# Mutating a minibinder against a Bacteroidia dihydrolipoamide acyltransferase

The target, dihydrolipoamide acyltransferase from Bacteroidia: MALKEGLSLTQKMVVTEKDTAIYHKSGKLEVFATPAMVAFMENTAVACIENDLEKSLDTVGIQIDTKHIKASKLGATITCTAKLVKAEAKKLSFEIVASDEEGVIGSAFHVRYVIDPVKFMSRL

The starting minibinder: GAEEIKEEIEELIEELAEIKDDPLEILDQLAKLFAKLAKEDAELLKEAVEFLDGIPAKEFKSPAARTARAILLNVGESLLEEVAEEEAEEEASQ

All structures and outcomes here were computed, not measured in an experiment.

## K32R

K32, on the binder's second helix, only grazed target residues E88 and A89. With arginine in its place, predicted binding was preserved at about the starting level.

R32 formed a salt bridge with the target's E88 but also came close to its positively charged K91. The attraction and repulsion may have cancelled out, and the mutation was not kept.

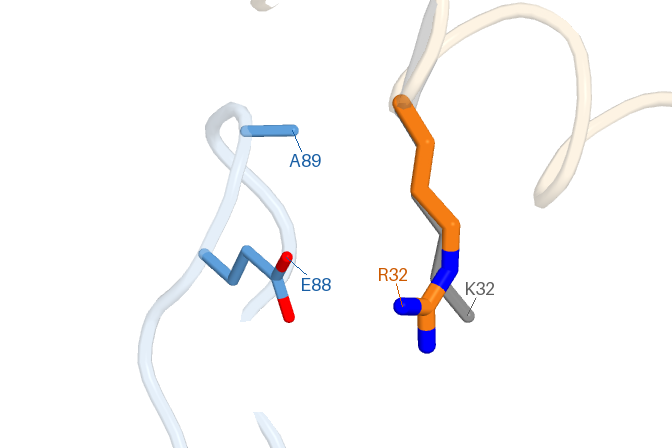
K32R near target E88 and A89, with the old side chain in gray, the new one in orange and target residues in blue. Dashes in these pictures mark polar contacts in a single prediction; a bond that most other predictions lack is treated as absent in the text.

## S78Y

S78, on the binder's fourth helix, made a hydrogen bond to target K90. In the S78Y mutant, modelled recognition of the target was poorer than in the starting design.

The tyrosine could not be placed reliably, so its contacts are unknown. A large ring may be unable to reproduce serine's short-range hydrogen bond. Serine stayed.

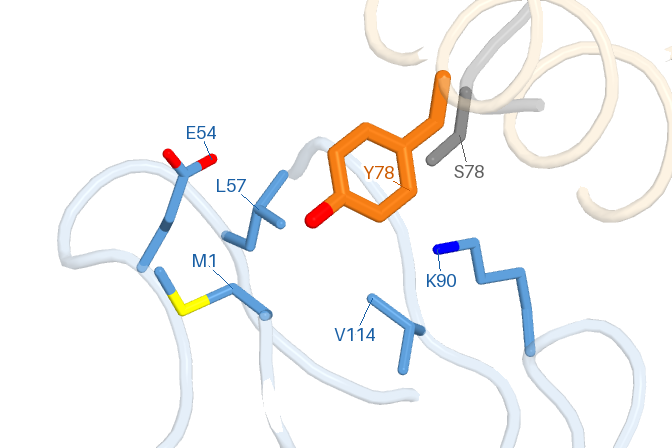
S78Y, with target residues including L57, K90 and V114.

## L79F

Next along the binder's fourth helix, L79 made only glancing contact with target K90. Set against the starting design, the L79F mutant was predicted to bind better.

F79 packed against both A89 and K90 in a target loop. The broad ring probably covered the alanine's methyl group and the lysine's hydrocarbon stem more fully than leucine could. This mutant became the best design so far.

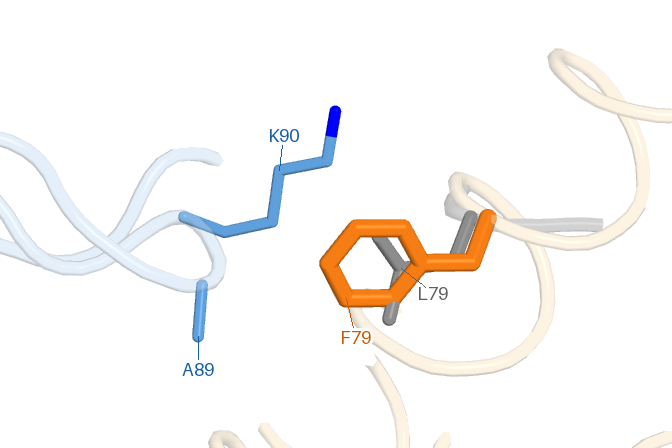
L79F beside target A89 and K90.

## A31L

A31, on the binder's second helix, rested against Y113 in a target strand. The prediction for A31L was a large drop in binding from the best design so far.

No dependable structure emerged for the leucine. Alanine's methyl group already reached the tyrosine, so there may have been no room for a longer, branched side chain. Alanine was retained.

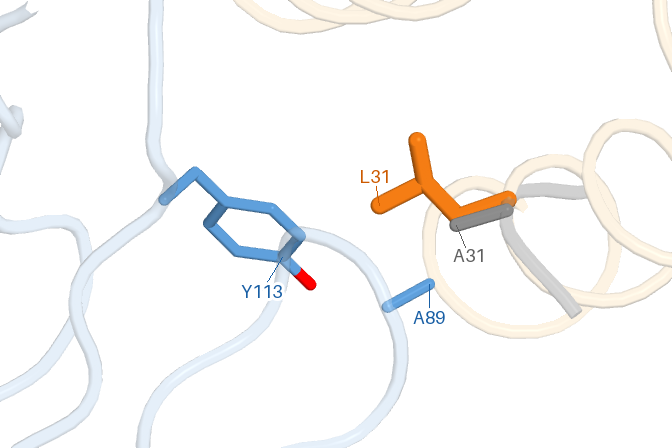
A31L with target A89 and Y113.

## D28M

One turn earlier on that helix, the binder's D28 formed a salt bridge with target K91. With D28M introduced, predicted affinity fell sharply.

The methionine's position was uncertain, but a neutral side chain cannot replace aspartate in a charge pair. Losing that pairing is a plausible cause of the decline, and the mutation was dropped.

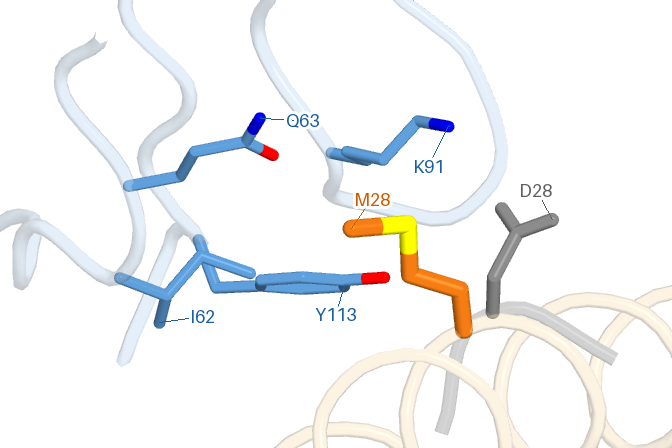
D28M among target I62, Q63, K91 and Y113.

## S78Y alongside F79

The binder's S78, which hydrogen-bonded to target K90, was again changed to tyrosine, this time with F79 next door. Computed affinity decreased greatly relative to the best design so far.

Once more, the model gave no trustworthy placement for the ring. A loss with either leucine or phenylalanine beside it suggests that tyrosine itself fitted poorly here. S78 remained.

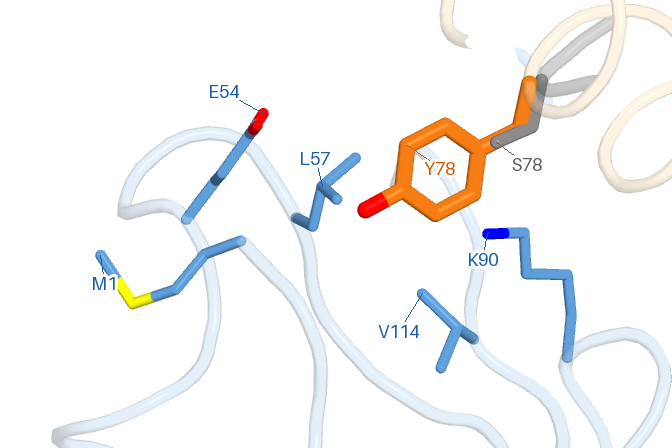
S78Y in the F79 design, with target residues including L57, K90 and V114.

## L27F

L27, on the binder's second helix, packed against target Y113. In the phenylalanine mutant, predicted binding was greatly diminished.

The new contacts could not be established. Aromatic rings can pack well together, but phenylalanine is larger and flatter than leucine and may not have suited the space beside the tyrosine. The mutation was discarded.

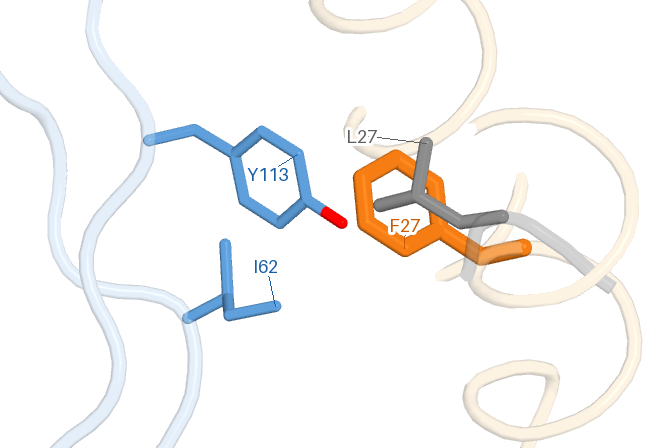
L27F near target I62 and Y113.

## L27H

The same binder leucine, lying against target Y113, was next replaced with histidine. Modelled recognition of the target was far poorer than in the best design so far.

This mutant also lacked a reliable bound arrangement. Histidine is smaller and more polar than phenylalanine, yet both fared badly, which suggests that the site preferred leucine's branched, aliphatic shape to a flat ring. L27 stayed.

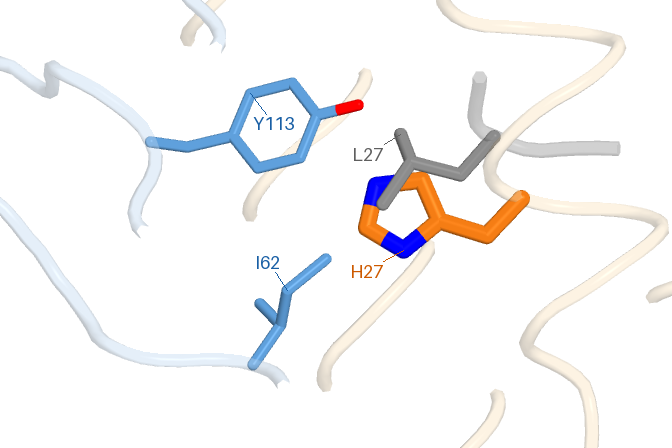
L27H near target I62 and Y113.

## F79I

The binder's F79, on the fourth helix, lay against target A89 and K90. When the F79I mutant was compared with the best design so far, its predicted binding was far inferior.

I79 only brushed the target's K90, much as the original leucine had. Being hydrophobic was apparently not enough at this position without the ring's reach and breadth. Phenylalanine was kept.

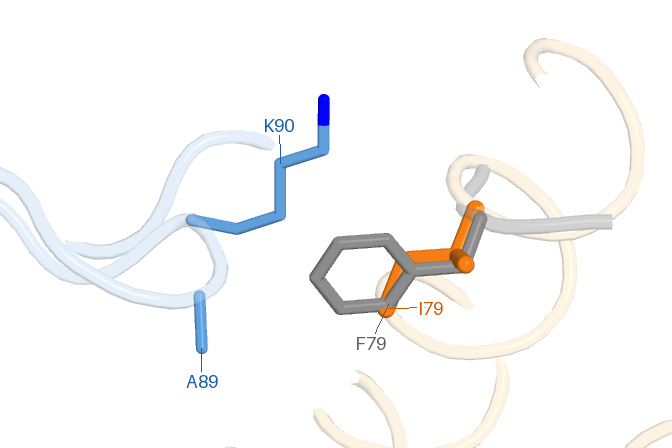
F79I beside target A89 and K90.

## A70L

A70, on the binder's fourth helix, touched F120 in a target helix. The prediction for A70L was enhanced binding.

L70 kept the contact with target F120 and extended to R123 and L124. Elsewhere, the binder's T67 and I71 stopped packing against F120, and its E77 lost a salt bridge to target K119. Leucine's wider packing presumably outweighed those losses, and unlike position 31, this site seemed to have room to fill. A70L joined L79F in the best design so far.

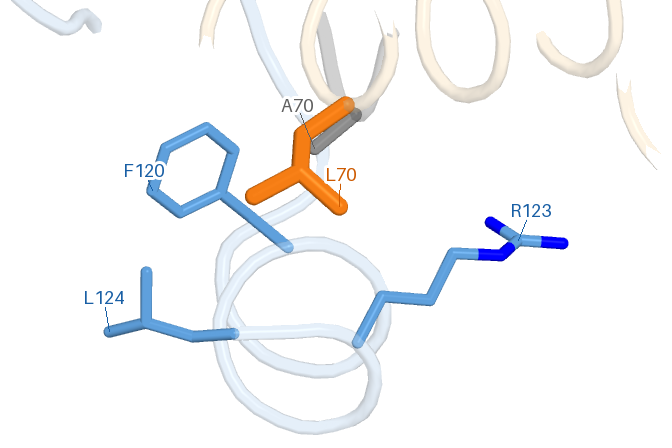
A70L with target F120, R123 and L124.

## E11K

E11, on the binder's first helix, had no lasting contact with the target. With E11K introduced, predicted affinity held about steady.

The lysine found no consistent partner on the target either. The position was probably too far from the interface for a charge reversal to matter, and the mutation was not carried forward.

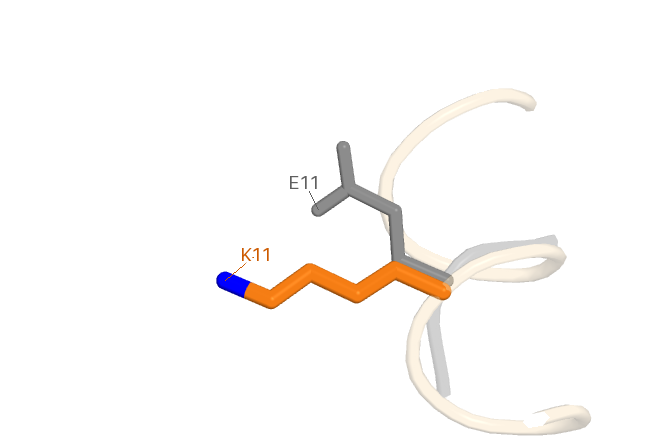
E11K on the binder, with no target residue near enough to be drawn.

## F79D

Back on the binder's fourth helix, F79, packed against target A89 and K90, was changed to aspartate. Computed affinity dropped far below that of the best design so far.

D79 did form a salt bridge with target K90, but the ring's packing was gone, as was the hydrogen bond from binder S78 to that lysine. An exposed charge pair competes with water, so it probably could not repay the lost packing. F79 stayed.

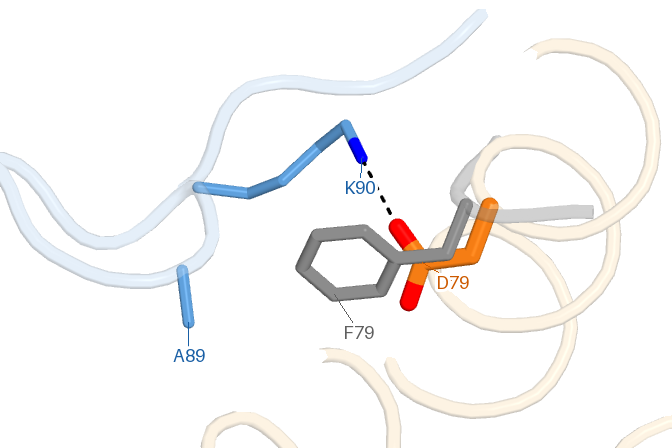
F79D beside target A89 and K90.

## A88E

The binder's A88, toward the end of the fourth helix, made no stable contact with the target. In the glutamate mutant, predicted binding was essentially preserved.

The new side chain did not engage the target either, which likely explains why the added charge mattered so little. The design kept its alanine.

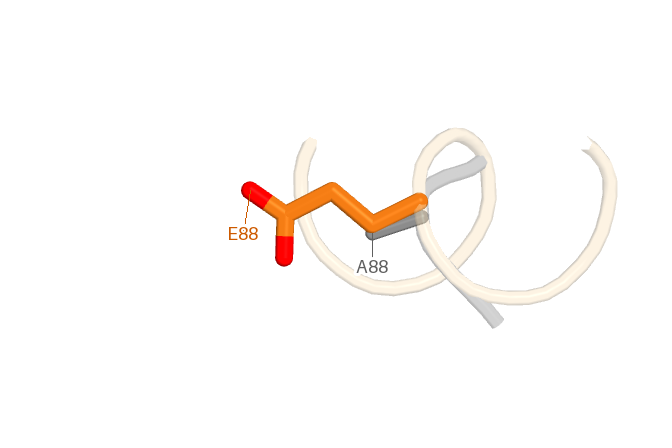
A88E on the binder, with no target residue close enough to show.

## V75I

V75, on the binder's fourth helix, packed against target K90. In the V75I mutant, modelled recognition of the target improved over the best design so far.

I75 packed against the same lysine. Meanwhile, binder S78 lost its hydrogen bond to K90, and binder R69 came near the like-charged R123 of the target. These contacts do not explain the gain, though isoleucine's extra carbon may have made a snugger fit. V75I was carried forward with A70L and L79F.

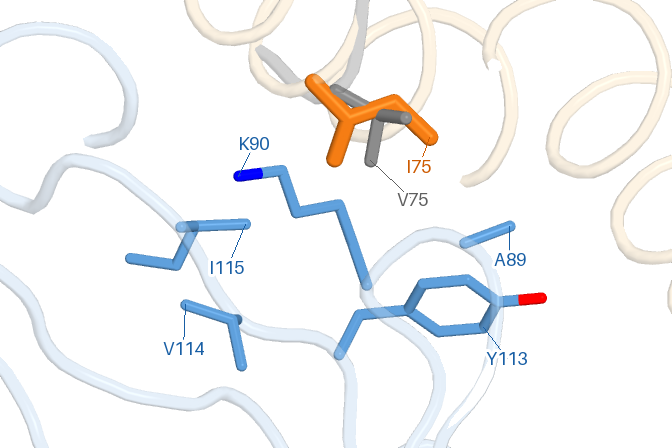
V75I among target A89, K90, Y113, V114 and I115.

## K32E

By this stage, K32 on the binder's second helix packed against target E88 and sat near the like-charged K86. Set against the best design so far, the K32E mutant had inferior predicted binding.

E32 put a negative charge near the target's E88, and the return of the hydrogen bond from binder S78 to target K90 evidently did not compensate. Since arginine had been tolerated here, repulsion from E88 is a reasonable explanation. Lysine was retained.

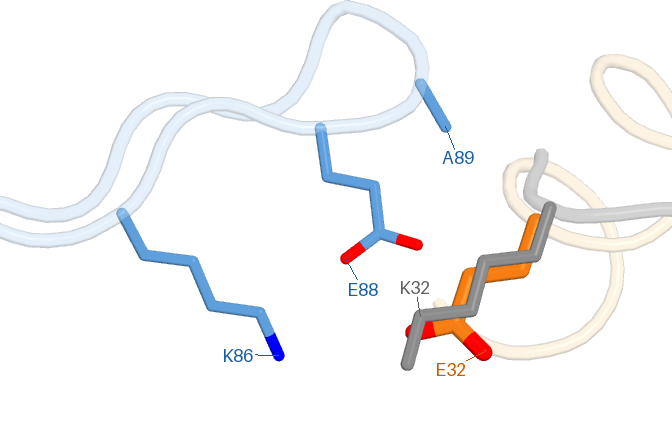
K32E with target K86, E88 and A89.

## L73D

L73, on the binder's fourth helix, lay against target R123. The prediction for L73D was reduced binding.

D73 formed a salt bridge with that arginine, and binder R69 was no longer close to it. Both changes look favorable, but leucine's packing against the long arginine side chain may have been worth more. Aspartate also tends to destabilize helices. The mutation was left out.

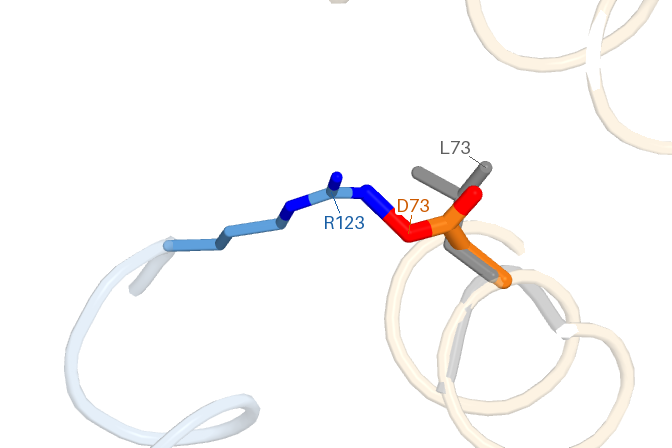
L73D beside target R123.

## A70L/V75I/L79F

The best design overall carried A70L/V75I/L79F, all on the fourth helix. It was predicted to bind far better than the starting design, and its interface was modelled with confidence.

Its sequence: GAEEIKEEIEELIEELAEIKDDPLEILDQLAKLFAKLAKEDAELLKEAVEFLDGIPAKEFKSPAARTARLILLNIGESFLEEVAEEEAEEEASQ

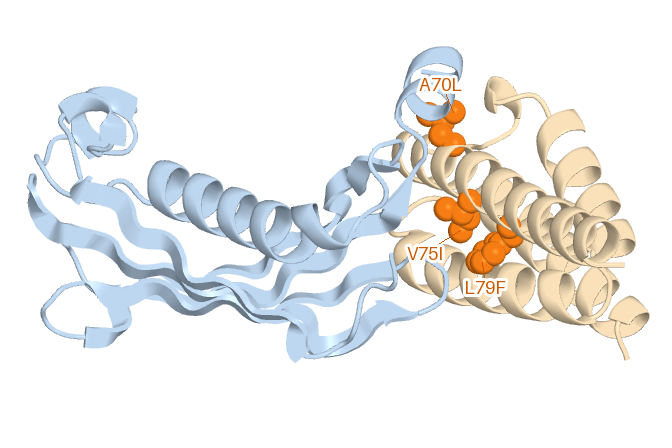
The whole final complex, with the target in pale blue, the binder in pale orange and the A70L/V75I/L79F side chains as orange spheres.

## What this target wants from a binder

The predictions favor fuller hydrophobic packing from the binder's fourth helix. That means leucine at 70 against target F120, R123 and L124, leucine at 73 against R123, isoleucine at 75 against K90, and phenylalanine at 79 across A89 and K90. On the second helix, they favor the original fit: leucine at 27 against target Y113, a small alanine at 31, and aspartate at 28 paired with target K91. Lysine or arginine suits position 32, near target E88.

Other contacts in the final model were never tested by mutation. Binder L24, A35 and I71 packed against target I62, A89 and the V60 and Y113 pair, respectively, and binder N74 hydrogen-bonded to the backbone of target D116. The binder's acidic residues supplied further salt bridges: D53 and E77 to target R123, E81 to K119, and E82 to K90.

The predictions argue against phenylalanine or histidine at binder position 27, methionine at 28, leucine at 31, glutamate at 32, tyrosine at 78 and giving up the ring at 79. They also disfavor trading packing for a salt bridge at 73 or 79, where the target's arginine and lysine seem more valuable as surfaces to pack against than as charges to pair with.